Biochemist: The target is the DesA/ISL3 alpha bundle tail domain-containing protein from Paraburkholderia hospita, and the binder is a nanobody, numbered sequentially along its chain.

Target: MDEPQRRQLPQIFANSQKLRTYIELRNELAAMWERSNASREQLLVQLQDWCHRAEQSGIKALQEFAMRLRRYA

Starting nanobody: DVQLVESGGGLVQPGGSLRLSCAYSGSISSIFLMDWYRQAPGKERELVAGILKKKIFDADSTNYADSVKGRFTISRDSAKNTVYLQMNSLKPEDTAVYYCNANILSRTDTGSYWGQGTQVTVSS

This is the structural model for those sequences.
């Protein structure tokens, strides 16, 4: 790890749990969009659950995205 | 990076119609929500209509603000990379700058992108 990245480690490390949560929720939603084997009702339940978890994540970008998605449920 | 260009605004009399277009470009293969917002002078920006790019539903999912239901229709033409807002039975209260908004969640691009807006004026 070079010196610029070492100087940024406290900031990067402090955000690592939020980054992991962001990536996990993003990947889950993308997987729901790509899957075709669940029923329409099952997908809607999954979307509602995803929105709830995104809203509870403490990550503003995901909270705003979830709010927009709820308009379709 | 996503670019949005609105067009189709103008001056129209009450009861008239306009069709707004939002042409989009860039990498948008991921989850995709397209919304129309409007902002009248001195007021907050408000949602007008939205369309969800379908992959998991039988048809594109749409939603509308109560104030425009039955008068406005949002639609999508994927071949032209364009979202439309058909506005019928226009009223003076529909006067505003209309903004197209794209919401993307992908591996490489996450965010809310806005066009520069198109003016709609409903006045006799």

How does it sit?

Structural biologist: Every structure and binding outcome here is computed, not measured. The nanobody lies against a largely helical surface. Its CDR1 touches target L29, W33 and F65 and forms a salt bridge with R71. CDR2 reaches target W33, L43 and Y72, while L105 in CDR3 nestles among target Y22, R26, L29, W50, L62 and F65.

Biochemist: What happens with I to Y at position 56?

Structural biologist: This CDR2 isoleucine rests against target W33 and L43. Predicted affinity holds about level. Tyrosine hydrogen-bonds to the backbone of target M32 and R35, but binder I31 loses contacts, perhaps cancelling the gain. The starting design remains the incumbent.

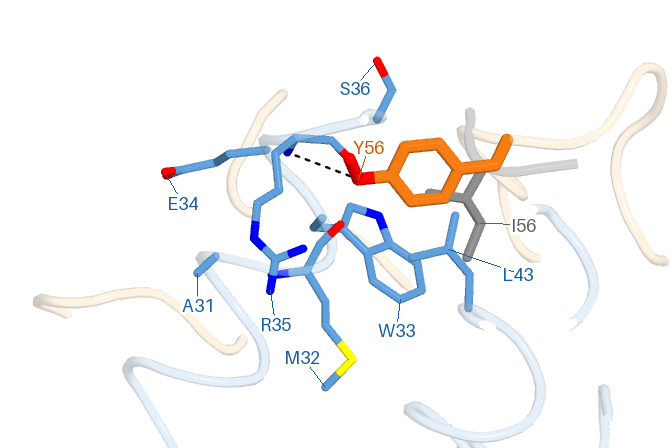
I to Y at position 56 near target M32, R35 and L43, with the old side chain gray, the new orange and target residues blue. In every panel, a dashed line is a polar contact in that particular model; only those that persist from model to model count as bonds in the text.

Biochemist: And D to S at position 35?

Structural biologist: That aspartate in CDR1 makes the salt bridge to target R71. The candidate underperforms in silico, with no reliable pose. Serine is short and neutral, so the lost charge pairing is the likely cause.

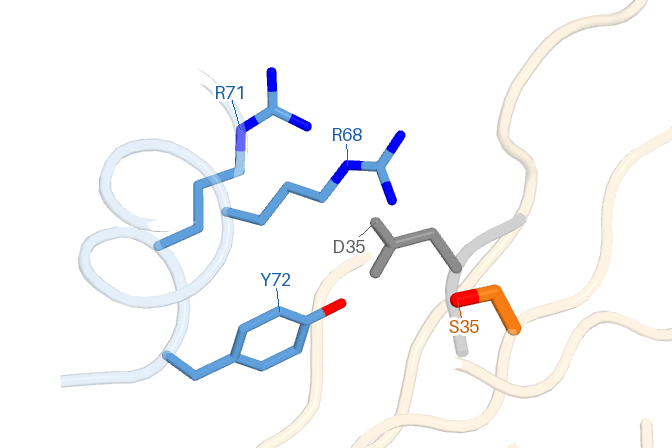
D to S at position 35, beside target R68, R71 and Y72.

Biochemist: How about L to R at position 52 with L to F at position 105?

Structural biologist: Binder L52 touches target W33 and Y72, and L105 occupies the hollow around L29 and W50. Predicted affinity falls, and the pose is uncertain. Either charge on a greasy patch or crowding in the hollow could be responsible.

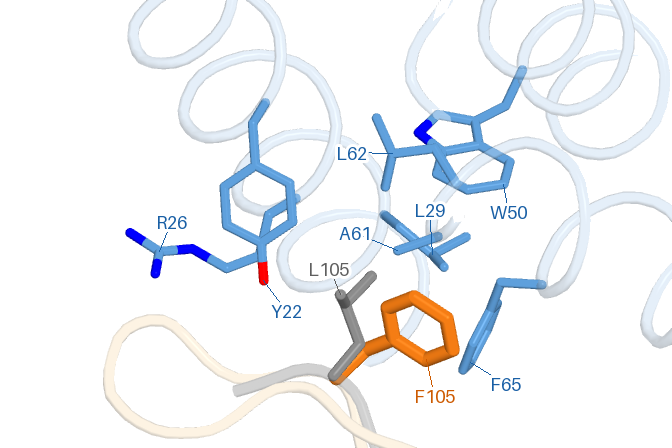
L to F at position 105, overlaid on the earlier pose among target Y22, L29, W50 and F65.

Biochemist: What of D to N at position 35 and G to S at position 50?

Structural biologist: The aspartate pairs with target R71; the CDR2 glycine only grazes Y72. This pair underperforms in silico and yields no dependable placement. Asparagine keeps the shape without the charge, again suggesting that charge matters, though the serine may contribute.

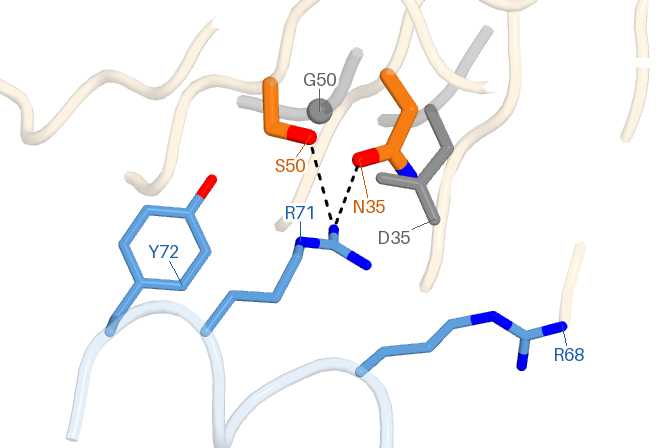
D to N at position 35 and G to S at position 50, near target R68, R71 and Y72.

Biochemist: Suppose we take L to F at position 52 and T to S at position 110.

Structural biologist: The leucine meets target W33 and Y72, and the CDR3 threonine hydrogen-bonds to Y22. Predicted affinity is essentially unchanged, so the incumbent stays. Phenylalanine additionally reaches target L69, while serine touches Y22 without the hydrogen bond. The effects may be small or offsetting.

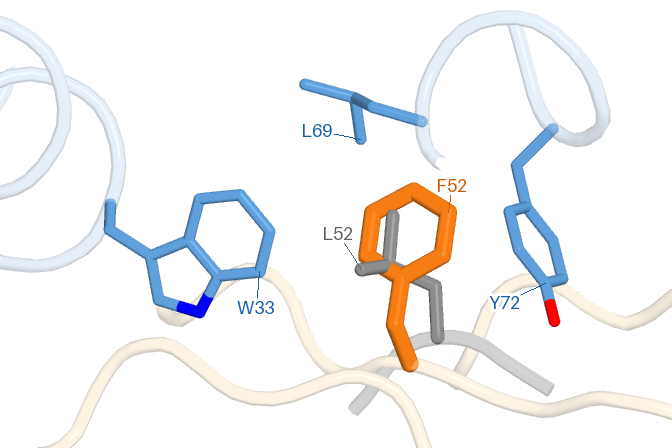
L to F at position 52, with target W33, L69 and Y72.

Biochemist: And D to I at position 35 with I to Y at position 51?

Structural biologist: Binder D35 bridges to target R71, and the backbone of I51 bonds to Y72. Predicted affinity drops, with no trustworthy pose. Isoleucine cannot pair with arginine, a plausible explanation, although the tyrosine is not tested alone.

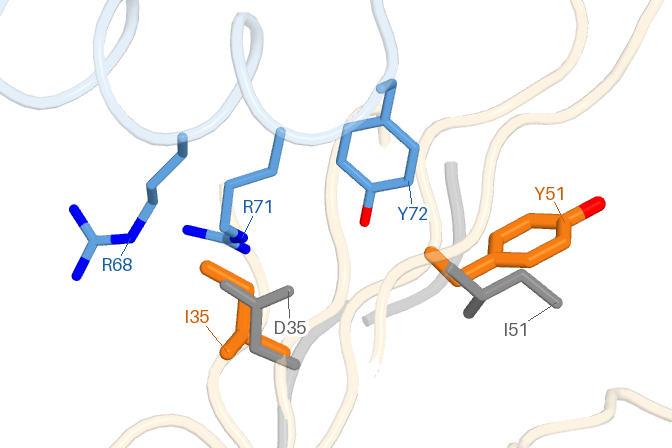
D to I at position 35 and I to Y at position 51, overlaid on the earlier pose by target R68, R71 and Y72.

Biochemist: What about F to I at position 32 and L to W at position 33?

Structural biologist: In CDR1, F32 has no consistent contact, while L33 lies against target F65, R68, L69 and Y72. The candidate outperforms the incumbent by a wide margin in silico and takes its place. Binder I32 now touches target L29, W33, F65 and L69, and its backbone bonds to that W33, while binder I31 loses contacts. The new tryptophan keeps the leucine's partners. Together they probably cover the hydrophobic surface better, but the credit cannot be divided.

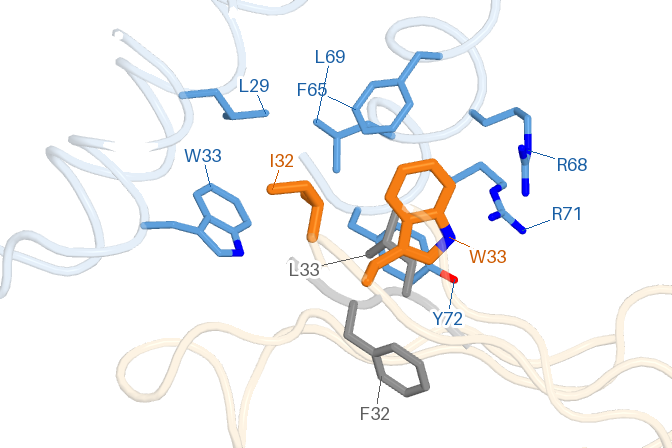
F to I at position 32 and L to W at position 33, against target L29, W33, F65, L69 and Y72.

Biochemist: How does L to D at position 52 fare?

Structural biologist: The leucine now leans on target Y72. Predicted affinity falls sharply, and no pose is convincing. Burying a carboxylate among aromatic and aliphatic side chains probably costs too much lost hydration.

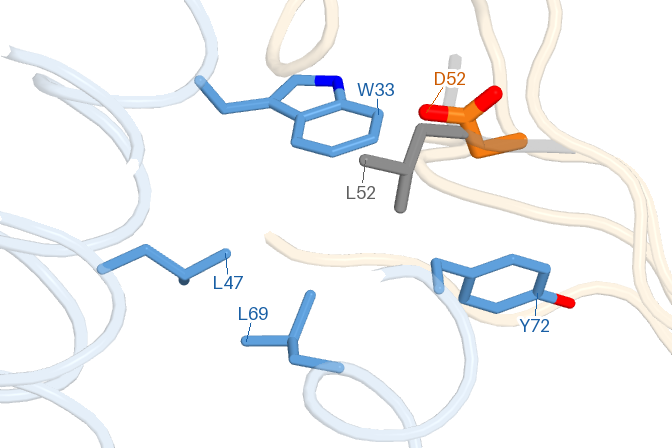
L to D at position 52, near target W33, L47, L69 and Y72.

Biochemist: And I to Y at position 56 on this background?

Structural biologist: Here the isoleucine touches target S39, R40 and L43. Predicted affinity rises, making this the incumbent. Tyrosine settles against target S36, and salt bridges appear from binder K55 to target E34 and from binder D35 to R68. Since the same replacement made no difference earlier, its value seems to depend on the altered CDR1.

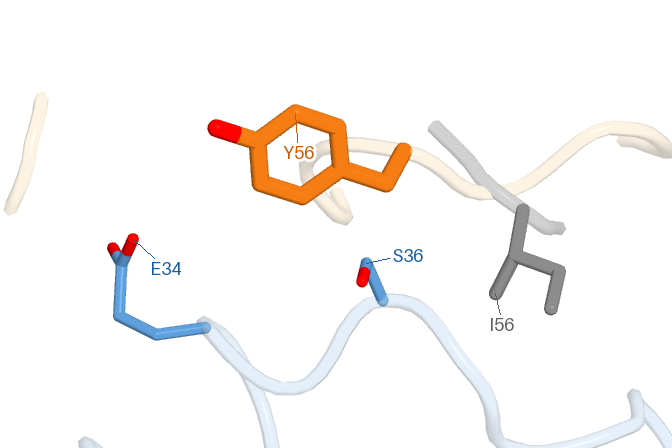
I to Y at position 56 by target E34 and S36, with the old binder overlaid on the new pose.

Biochemist: What comes of D to L at position 35 with S to R at position 106?

Structural biologist: The aspartate engages target R68, R71 and Y72, and the CDR3 serine's backbone bonds to Y22. The candidate underperforms badly in silico, without a credible pose. Leucine likely leaves the arginines unpartnered, and the added arginine might also be repelled by target R26.

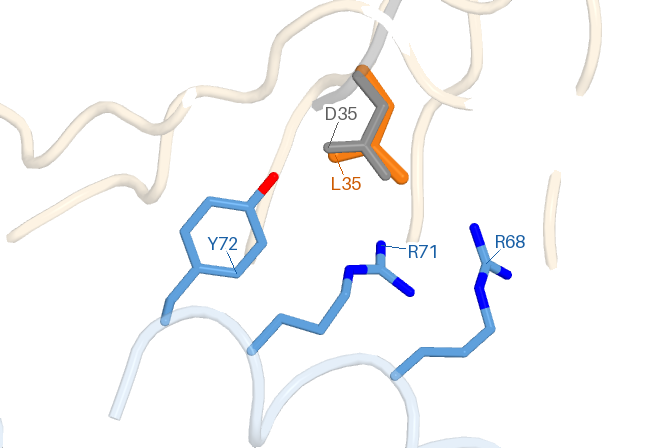
D to L at position 35, overlaid on the earlier pose beside target R68, R71 and Y72.

Biochemist: And I to L at position 32 with Y to R at position 56?

Structural biologist: Binder I32 contacts target L29, W33, F65 and L69; Y56 touches S36. Predicted affinity falls steeply. Leucine loses target L69 and the backbone bond to W33. Arginine bonds to the backbone of target S36 and N37, but the salt bridges to E34 and R68 disappear. Either replacement could be unsettling the loops.

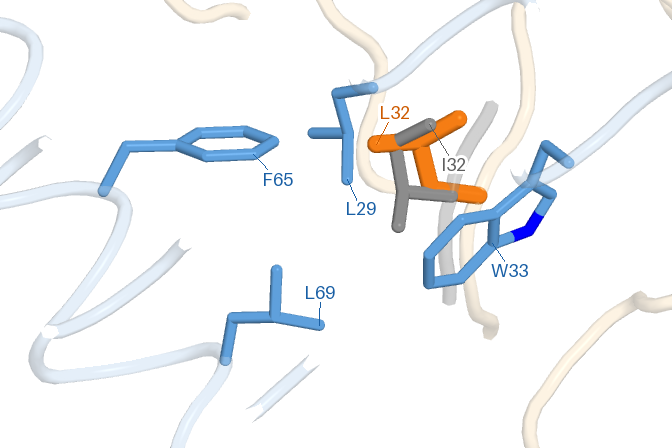
I to L at position 32, among target L29, W33, F65 and L69.

Biochemist: What does K to M at position 55 do?

Structural biologist: This CDR2 lysine pairs with target E34. In silico, the candidate greatly underperforms. Methionine lies against target W33 and L43 instead, and binder I32 loses its backbone bond and its contact with L69. The salt bridge may hold both loops in register.

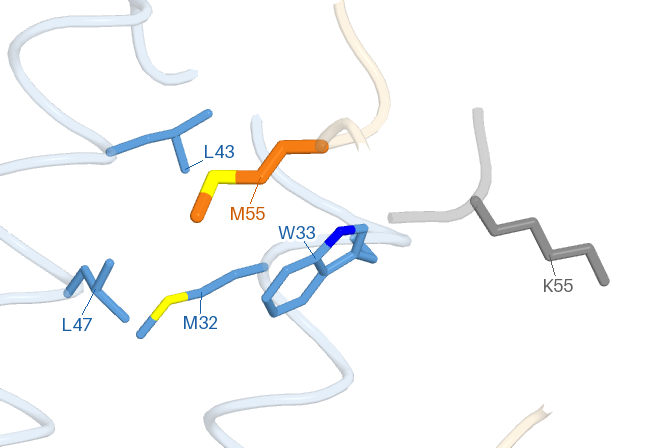
K to M at position 55 near target M32, W33 and L43, with the old binder overlaid on the new pose.

Biochemist: How about D to E at position 35 and S to A at position 106?

Structural biologist: The aspartate bonds with target R68, R71 and Y72, and the serine's backbone with Y22. This candidate outperforms in silico and becomes the incumbent. Glutamate keeps those bonds and also rests against Y72, while alanine preserves the backbone bond. A longer acid may fit better, though the alanine could share the credit.

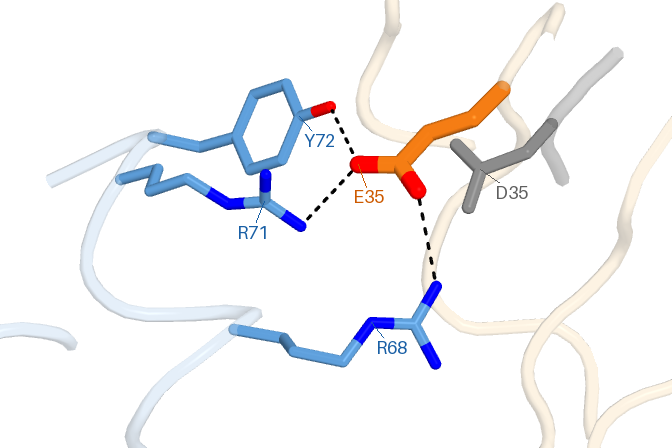
D to E at position 35, with target R68, R71 and Y72.

Biochemist: And T to K at position 110?

Structural biologist: The threonine touches target Y22 and A61. Predicted affinity hardly moves, and the incumbent stands. Lysine finds no lasting partner, suggesting that this side chain matters little.

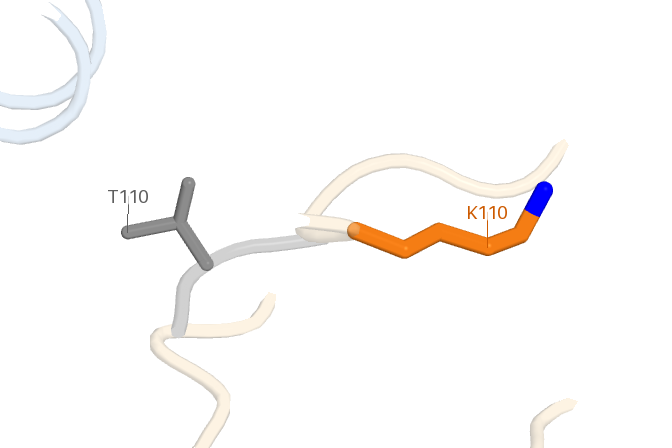
T to K at position 110, with the old binder overlaid on the new pose and no target residue close enough to draw.

Biochemist: What of K to R at position 55 with T to S at position 110?

Structural biologist: The lysine pairs with target E34, and the threonine meets Y22 and A61. There is a large fall in predicted affinity. Both new residues only brush those partners. As position 110 seems tolerant, I suspect the arginine, which keeps the charge yet loses the salt bridge.

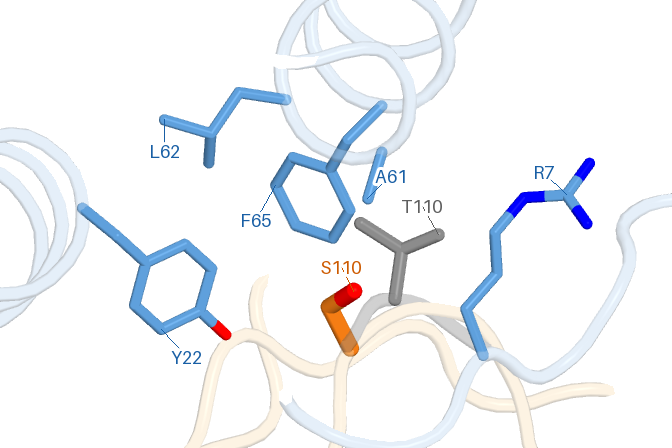
T to S at position 110, near target Y22, A61 and F65.

Biochemist: And K to M at position 53?

Structural biologist: This CDR2 lysine bonds to target W33 through its backbone. Predicted affinity rises, and the candidate takes over as incumbent. Methionine makes only glancing contact with that tryptophan, so the contacts do not explain the gain.

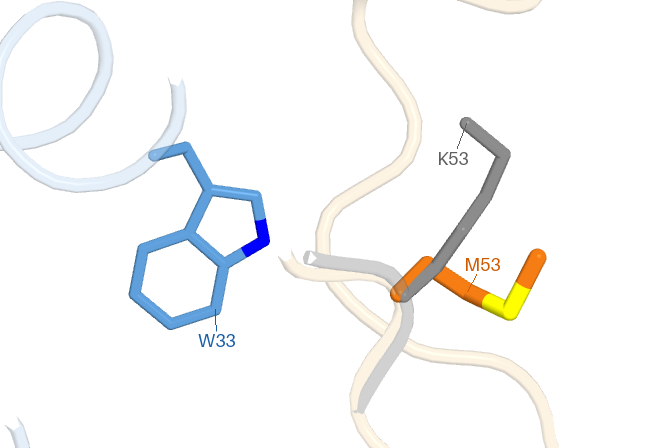
K to M at position 53, beside target W33.

Biochemist: What about G to L at position 50 with L to D at position 52?

Structural biologist: The glycine skims target Y72, and the leucine touches W33 and Y72. The pair underperforms severely in silico, with no reliable placement. That aspartate was already very costly alone, so little can be inferred about leucine at 50.

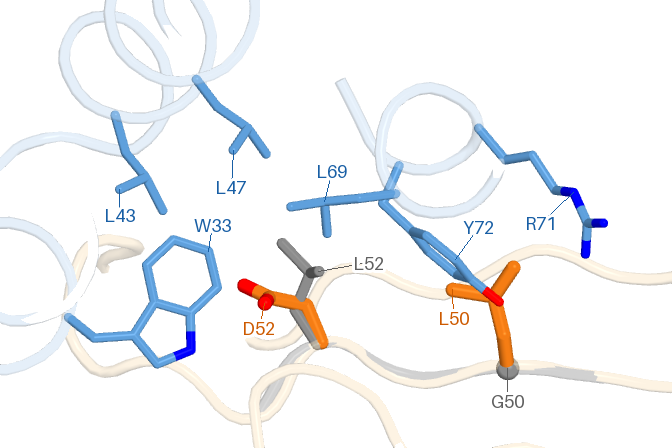
G to L at position 50 and L to D at position 52, overlaid on the earlier pose near target W33, R71 and Y72.

Biochemist: And G to D at position 50 with I to Y at position 104?

Structural biologist: The glycine lightly touches target Y72, as the CDR3 isoleucine does F65. Predicted affinity falls. Aspartate bonds to target R71 and Y72, but binder E35 loses Y72, so the acids may compete. The tyrosine remains peripheral, though it cannot be cleared.

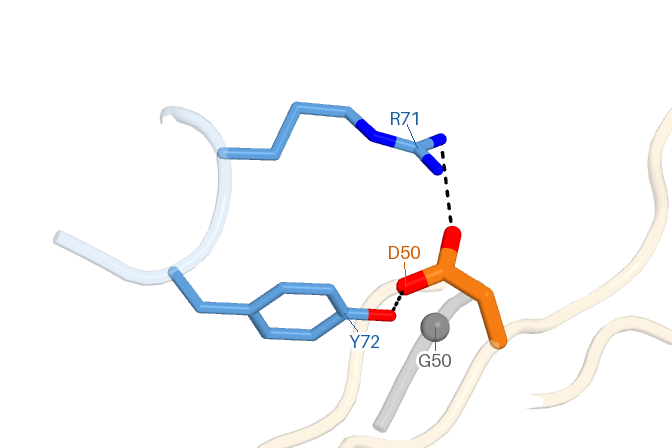
G to D at position 50, with target R71 and Y72.

Biochemist: Which design comes out best overall?

Structural biologist: The one carrying I32, W33, E35, M53, Y56 and A106. It far outperforms the start in silico, with a confidently predicted interface.

Final nanobody: DVQLVESGGGLVQPGGSLRLSCAYSGSISSIIWMEWYRQAPGKERELVAGILMKKYFDADSTNYADSVKGRFTISRDSAKNTVYLQMNSLKPEDTAVYYCNANILARTDTGSYWGQGTQVTVSS

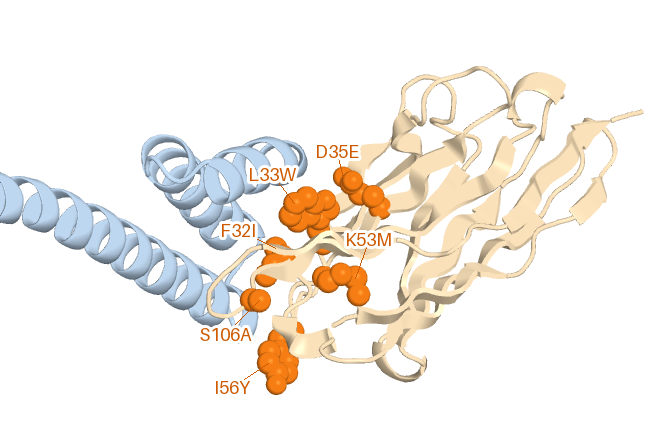
The final complex, with the target pale blue, the binder pale orange and side chains that differ from the start as orange spheres.

Biochemist: So what does this target want?

Structural biologist: The predictions favor a hydrophobic center flanked by matched charges. Binder I32 and W33 cover the patch around target L29, F65 and L69. Position 52 suits leucine, or perhaps phenylalanine, against target W33 and Y72, and L105 fills the hollow by W50. Position 35 needs an acid facing target R68 and R71, with glutamate in the best design, and position 55 needs lysine facing E34. Methionine at 53 and, with the revised CDR1, tyrosine at 56 are also favored, while 110 is permissive. The predictions argue against neutralizing 35, charging 52 or replacing K55, and, less firmly because other replacements always accompanied it, against enlarging G50.